# Fitting a helical minibinder to a Corynebacterium DUF2505 protein

The surface our binder covers on this DUF2505 domain-containing protein from Corynebacterium is mostly hydrophobic: one side of a helix, with neighboring loops rich in methionine, proline and branched side chains. The binder has 74 residues in three helices. Every structure and binding effect here is computed, and none is measured.

Target sequence: MTTNSENTHSIGFPLADVHAALSSQEYWEYEAKNIGDEPGEVRSFTGGPNVKAELAEKLPIDAVPESFRAMVPAALELARTVTLGPIEGGRATGTVTAEVSGLPVKFNADLVLQDADGATTLNAKSAVDVKIPMMGSMLEPKIMAWVEQFIAHESSLIEKYLKENA

Starting binder: QKSHFMHHVLFFIIQAILFFLYLESQSGGGSDDVKEEFARDFKELLDSADEDESFEDLQERMDEIIAKAARRLQ

Predicted structure:
């Protein structure tokens, strides 16, 4: 089963500025330090004209109940691959693919960055897929809500980065 | 607030997935009933979870569901 959503966010900087930030390794290092409760890492980065960033964030396992903590993998990570193409005609397209290592949980998004009168809109068409019998269809909407919050937070981090580095 | 609650919900979802996969790995007879009961109990936890509940209260409810399933697993 797959759950789908579409959301749009505004970033108060021109498309050229937003795209330049996302085309730099410096932004992704900034994002890794600031997106989650614990620092993530940039595992690889290729700059333009077709950007590709590979990222990993640790998921919190310290609060796992003692009763089954021994069965939890020591390295539970969210792995993401982000792509972004060049600006053409006032827009740029990209993708996100993400997995939680060791779990049958995946999400992906198709991204469009669009010039909007001196600001940028980020449109995300997202999908969540959880392949767990009995639970998957119930969990997908909950995980999608988290994905939507994550994308909103990433949009605000782009804006914060640009304010601090303009 | 909402961002804290959503992070807590994600964490409990991950716990439930890990435990469910553990139950699948322990697939000696009758485990389908245990898995179904755990899935139902966890759904009830998610549906009834309140933004005003503390993380500790939600974790206690999660621990009870896990312990119940673990006792039924032979």
């Amino acid at each position: 089963m797959t759950t789908n959503s579409e959301n749009t966010h505004s970033i108060g900087f021109p498309l050229a500025d937003v795209h330049a930030a996302l085309s730099s390794q410096e932004y992704w290092e900034y994002e890794a330090k600031n997106i989650g409760d614990e620092p993530g890492e940039v595992r690889s980065f290729t700059g333009g004209p077709n950007v590709k960033a590979e990222l990993a964030e640790k998921l919190p396992i310290d609060a796992v109940p003692e009763s089954f903590r021994a069965m939890v993998p020591a390295a539970l990570e969210l792995a993401r691959t982000v792509t972004l193409g060049p600006i053409e005609g006032g827009r740029a397209t990209g993708t996100v693919t993400a997995e939680v290592s060791g779990l049958p949980v995946k999400f992906n998004a198709d991204l469009v960055l669009q010039d909007a009168d001196g600001a940028t809109t980020l449109n995300a068409k997202s999908a969540v897929d959880v392949k767990i019998p009995m639970m998957g269809s119930m969990l997908e909407p909950k995980i999608m809500a988290w994905v939507e919050q994550f994308i909103a937070h990433e949009s605000s981090l782009i804006e914060k980065y640009l304010k601090e580095n303009a | 607030q909402k961002s804290h609650f959503m992070h807590h919900v994600l964490f409990f979802i991950i716990q439930a997935i890990l435990f469910f996969l553990y139950l699948e790995s322990q697939s000696g007879g009758g485990s389908d009933d245990v898995k179904e009961e755990f899935a139902r109990d966890f759904k009830e936890l998610l549906d009834s979870a309140d933004e005003d509940e503390s993380f500790e209260d939600l974790q206690e409810r999660m621990d009870e569901i896990i312990a119940k399933a673990a006792r039924r697993l032979q």

Each mutant is compared with the parent sequence, the best design up to that point. Changed residues always belong to the binder, and the residues they touch belong to the target.

## Along the loops

What do F19->H, L21->E and K43->P do together? F19 rests on F68, L21 grazes L103 and P104, and K43 lies against M138. The mutant is predicted to bind much more weakly, and the model cannot place it reliably. Polar groups beside hydrophobic loops and a proline inside helix 2 are all plausible causes.

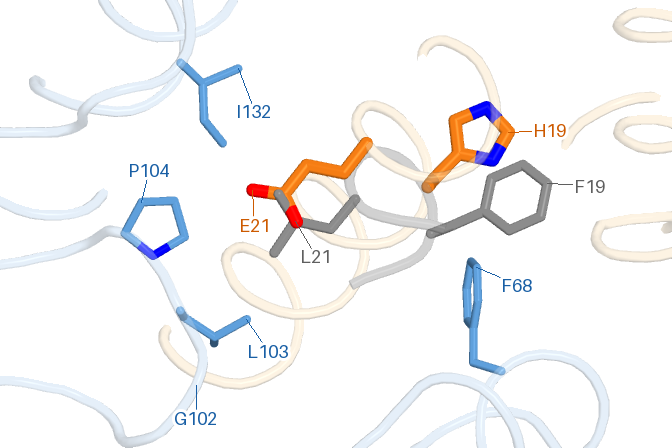
L21->E and F19->H near the target's F68, L103 and P104, with old side chains gray, new ones orange and target residues blue. The close-ups each come from a single predicted structure, whose polar contacts are dashed; the text follows the consensus of the predictions, so the two can differ.

How about L18->I, F42->Y, K43->M and D63->I? L18 touches V72 and L103, F42 touches M135 and L139, K43 meets M138, and the binder's D63 brushes P65. Predicted binding is weaker. I18 adds M71, M43 adds K142 and I63 settles against P65, but Y42 has no stable partner. Its hydroxyl may suit that greasy patch poorly.

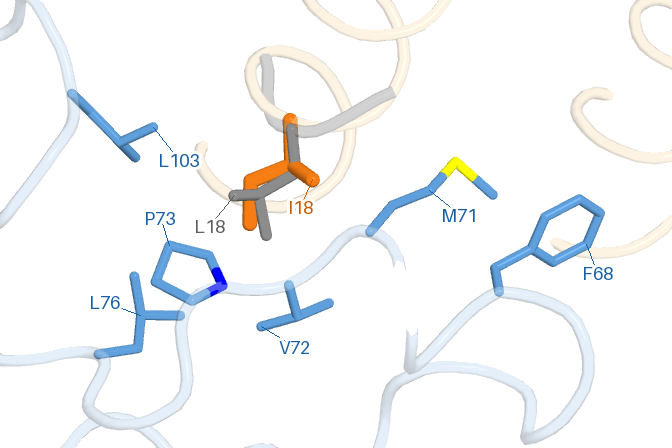
L18->I among the target's M71, V72 and L103.

## The target helix around W146

What happens with S3->Y, M6->E, L10->F and Y22->S? S3 has no steady partner, M6 lies on A145 and W146, L10 on W146, and Y22 on M71. This mutant is predicted to bind more tightly and becomes the parent sequence.

Y3 hydrogen-bonds to the backbone of the target's I35 and lies across Q149, F150 and H153. E6 adds Q149, F10 adds I143, and S22 touches F68 as well as M71. The binder's H7 also gains a hydrogen bond to W146. Fuller coverage of the target helix probably helps, though no single change can take the credit.

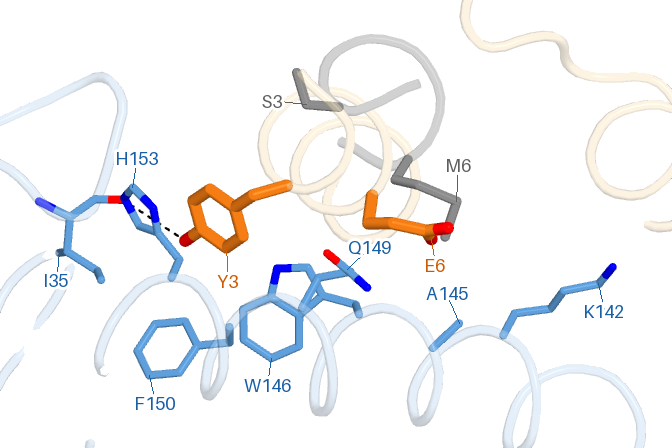
M6->E and S3->Y beside the target's I35, W146, Q149 and H153.

Is there room for I14->Y, L18->M, F20->M and K43->M? I14 sits against L59, V100 and L103, and L18 against I61, V72 and L103. F20 covers I132 through M135, and K43 meets M138. The prediction is much weaker binding, with the binder shifted. Y14 moves toward P73 and L76, M18 only skims L103, and M20 loses P133 and M134. Tyrosine may be too bulky for the site isoleucine fills.

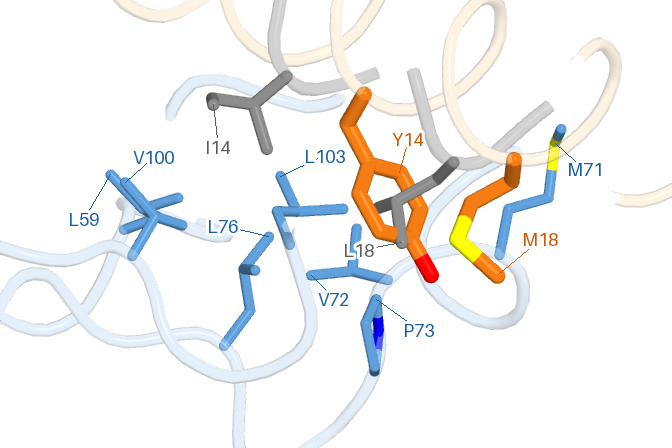
I14->Y and L18->M near the target's L59, V72, V100 and L103.

Where do K2->T, Y3->S, L18->I and F42->Y lead? K2 touches Q149, Y3 spans I35 and the target helix, L18 meets I61, V72 and L103, and F42 meets M135 and L139. The mutant is predicted to bind more weakly. T2 loses its partner, S3 hardly reaches H153, I18 trades I61 for L76, and Y42 keeps only M135. Removing the ring at position 3 likely contributes.

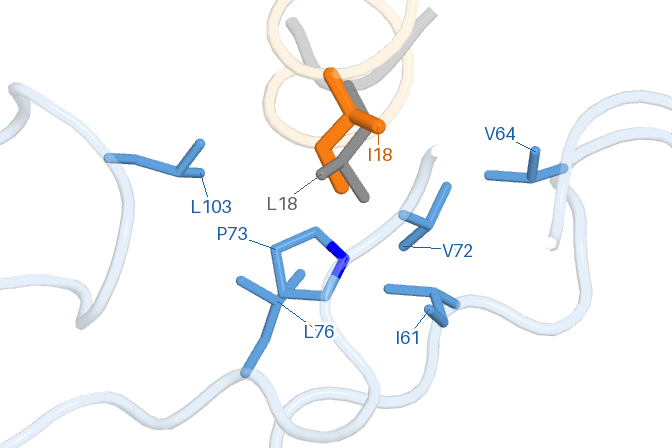
L18->I near the target's I61, V72, L76 and L103.

What if we make Y3->L, E6->Y and F20->H? Y3 holds its hydrogen bond to I35, E6 lies along A145, W146 and Q149, and F20 covers I132 through M135. Binding comes out weaker in the model. Y6 keeps the same partners and H20 even hydrogen-bonds to the P133 backbone, but L3 loses I35 and F150, again suggesting that tyrosine's reach matters.

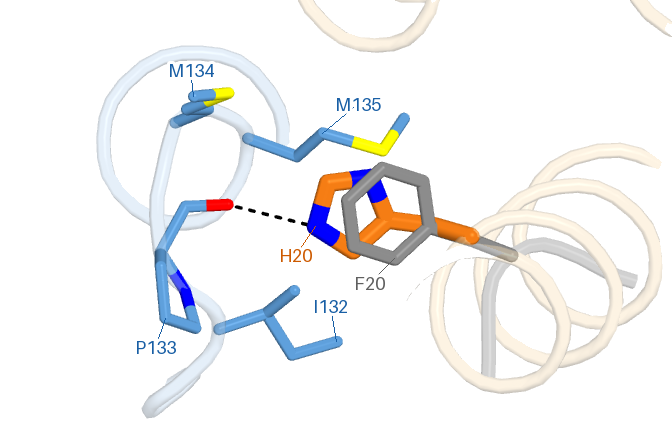
F20->H against the target's I132, P133, M134 and M135.

## The F68 loop and the methionine patch

How do L18->M, F19->L, E24->I and L73->T fare? L18 touches I61, V72 and L103, F19 now rests on P65, E24 grazes P133, and L73 meets F68 from helix 3. Together they are predicted to weaken binding. M18 swaps I61 for L76 and L19 moves to F68, while I24 and T73 find no lasting partners. Smaller side chains at 19 and 73 may cover this loop less well.

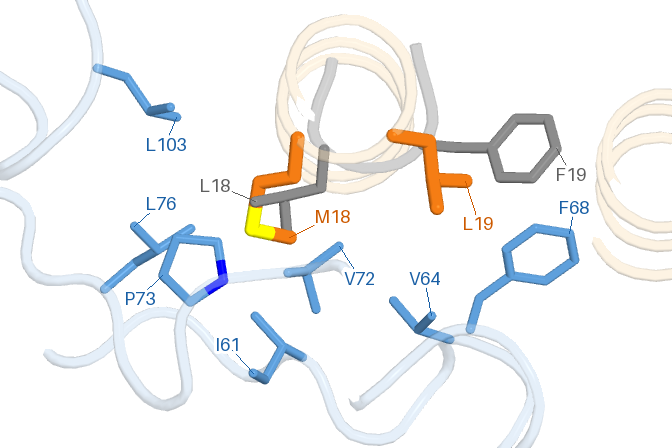
L18->M and F19->L near the target's I61, F68 and V72.

What comes of the larger side chains in F10->W, Q15->Y and A39->I? F10 touches I143 and W146, Q15 touches A63, and A39 just reaches M135 and M138. The model expects weaker binding. W10 adds L59, V100 and V105, Y15 moves to F68, and I39 lies on M134, M135 and M138. However, the binder's Y3 loses its hydrogen bond, so the added bulk may displace the start of helix 1.

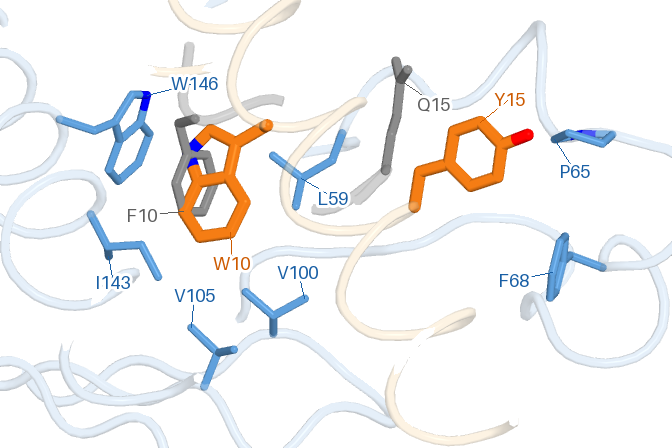
F10->W and Q15->Y near the target's L59, F68, I143 and W146.

How does helix 2 take K35->R, A39->V, F42->W and D47->S? The binder's K35 lies on M134, A39 skims M135 and M138, F42 meets M135 and L139, and D47 forms a salt bridge with K142. This mutant is predicted to bind far more weakly. V39 and W42 gain methionine contacts, while R35 and S47 lose their partners. Crowding or the missing salt bridge could contribute.

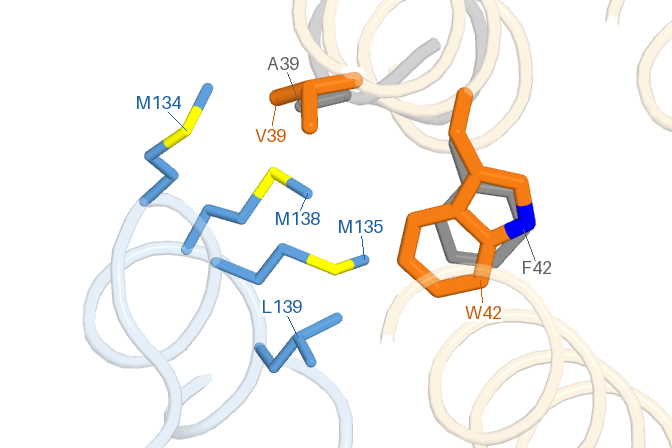
F42->W and A39->V beside the target's M134, M135, M138 and L139.

And F20->W, S22->I and K43->L? F20 covers I132 through M135, S22 touches F68 and M71, and K43 touches M138. Predicted binding is about the same, so the parent sequence stays. W20 and I22 keep the old partners and L43 adds M135, but the D47 salt bridge and some other helix 2 contacts disappear. Gains and losses may cancel, and that bridge looks dispensable here.

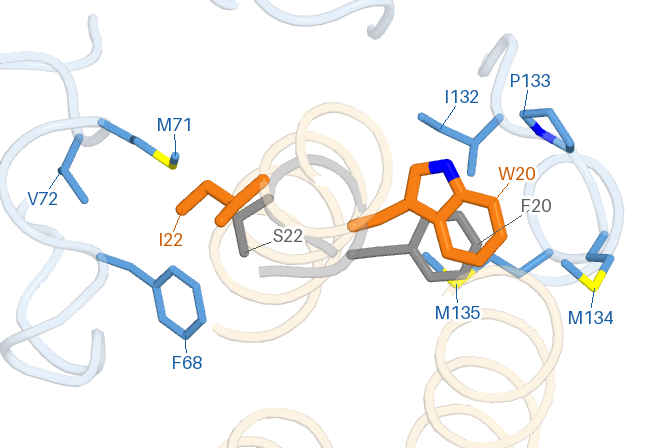
F20->W and S22->I near the target's F68, M71 and I132 through M135.

## The two ends of helix 1

What follows from K2->R, H4->E, H7->T and L18->I? K2 touches Q149, H4 grazes D37, H7 lies on W146 and hydrogen-bonds to it, and L18 meets I61, V72 and L103. The mutant is predicted to bind more tightly, and all four changes enter the parent sequence.

R2 keeps Q149, T7 keeps the hydrogen bond, E4 has no steady partner, and I18 exchanges I61 for V64. These modest differences do not clearly explain the gain. L18->I also appears in two mutants with weaker predicted binding, both carrying F42->Y, so its own effect is unresolved.

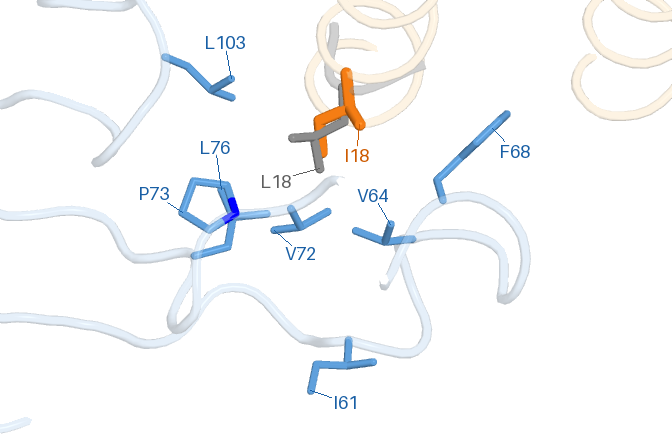
L18->I among the target's I61, V64, V72 and L103.

What about rearranging charges with E24->R, K35->A and E36->K? E24 brushes P133, while the binder's K35 and E36 both touch M134. Tighter binding is predicted, making this the parent sequence. R24 and K36 lie against M134, and A35 has no regular contact. Farther away, the binder's Q15 gains P60 and I61, and I14 trades L103 for L59. Long side chains may cover methionine well, or the whole helix may sit better.

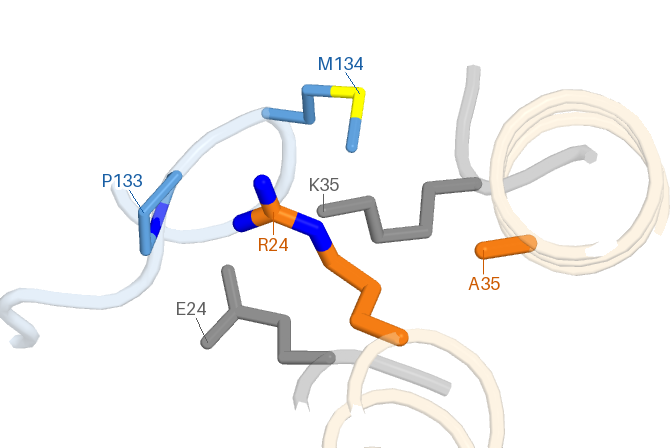
E24->R and K35->A beside the target's P133 and M134.

What is the effect of Y3->F, E6->V, F10->Y and L23->Q? Y3 bonds to the I35 backbone, E6 touches A145, W146 and Q149, F10 meets I143 and W146, and L23 rests on F68. Computed binding is much weaker. F3 keeps the ring contacts without the hydrogen bond, V6 loses A145, Y10 loses I143, and Q23 leaves F68. A hydroxyl may be useful at position 3 and unwelcome in the nonpolar surroundings of position 10.

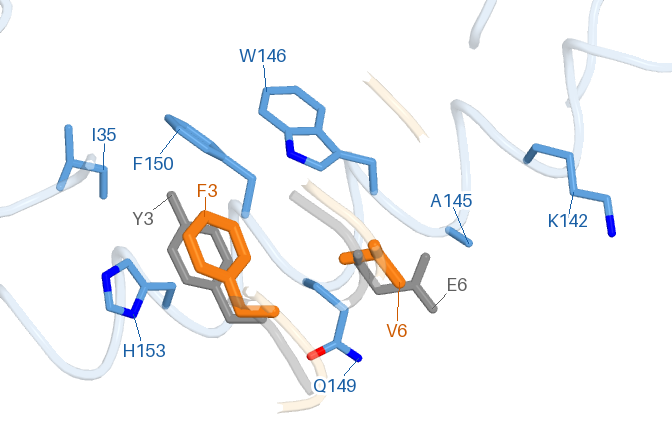
Y3->F and E6->V near the target's I35, A145, W146 and Q149.

## The center of the interface

How does the binder respond to F10->H, Q15->E, R24->K and L46->F? F10 touches I143 and W146. Q15 lies on P60, I61 and V64 and hydrogen-bonds to the backbones of D62 and A63. R24 meets M134, and L46 meets K142. The mutant is predicted to bind much more weakly, with no trustworthy placement. Histidine is probably too polar here, and glutamate would lose glutamine's hydrogen-bond donor while bringing negative charge near D62.

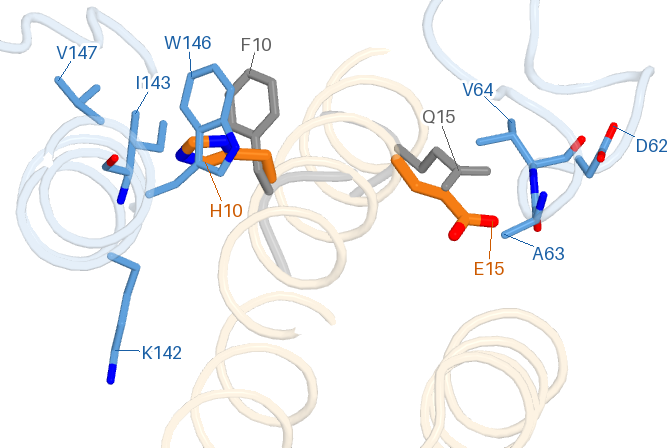
Q15->E and F10->H near the target's D62, A63, I143 and W146, with the mutant overlaid on the parent's pose.

What do F19->Y, L21->Y, S22->T and L23->I bring? F19 spans V64, P65 and F68, and L21 touches I132. S22 and L23 both meet F68, with S22 hydrogen-bonding to its backbone. Predicted binding weakens. Y21 keeps I132, but Y19 retains only F68, T22 moves to M71 without the hydrogen bond, and I23 loses contact. The F68 loop seems sensitive even to modest changes in shape.

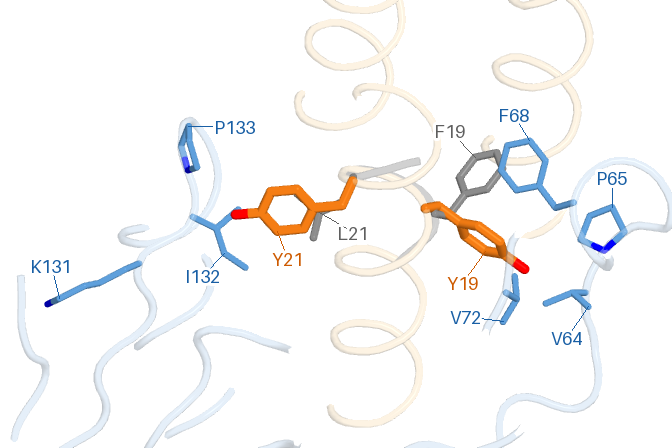
F19->Y and L21->Y near the target's V64, P65, F68 and I132.

What happens under F10->S, I18->A, L21->H and F42->K? F10 touches I143 and W146, I18 nestles among I61, V64, V72, L76 and L103, L21 meets I132, and F42 meets L139. Far weaker binding is predicted, and the complex cannot be modelled with confidence. Each change shrinks a hydrophobic side chain or makes it polar, probably stripping away much of the interface's core.

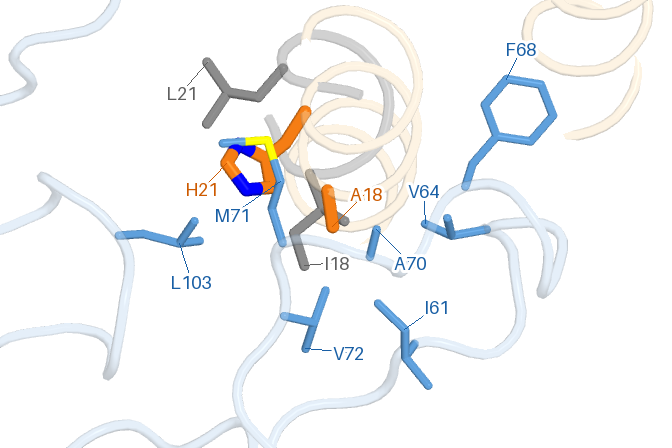
I18->A and L21->H near the target's I61, V64, V72 and L103, with the mutant overlaid on the parent's pose.

## The whole interface

The best design is the parent sequence that emerges from E24->R, K35->A and E36->K and carries both earlier sets of accepted changes. It is predicted to bind far more tightly than the starting binder, with a confidently modelled interface.

Final binder: QRYEFETHVFFFIIQAIIFFLSLRSQSGGGSDDVAKEFARDFKELLDSADEDESFEDLQERMDEIIAKAARRLQ

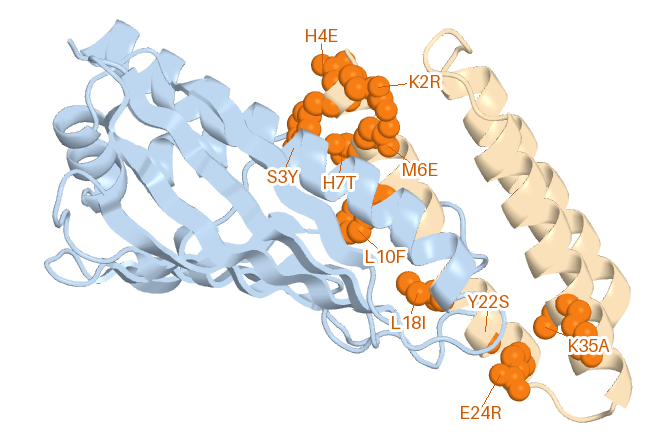
The final complex, with the target pale blue, the binder pale orange and side chains that differ from the start as orange spheres.

The predictions favor a binder whose first helix carries most of the interface, though changes made in groups leave each preference an inference. Against the target helix, they favor tyrosine at 3, which also reaches the I35 backbone, a hydrogen-bonding partner for W146 at 7, and phenylalanine at 10. Branched hydrophobic residues at 13, 14, 17 and 18 fill the center, while Q15 bonds to the backbone of the target's D62 and A63.

Toward the edges, the binder's F19, S22 and L23 hold the F68 loop. An aromatic ring at 20 and long side chains at 24 and 36 cover M134, and F42 supports the interface at L139. The predictions argue against polar or oversized replacements at 10 and 42, a bulky ring at 14, a negative charge at 15, and proline within helix 2. They also discourage adding bulk just to touch more of the target, since new contacts often come with losses elsewhere.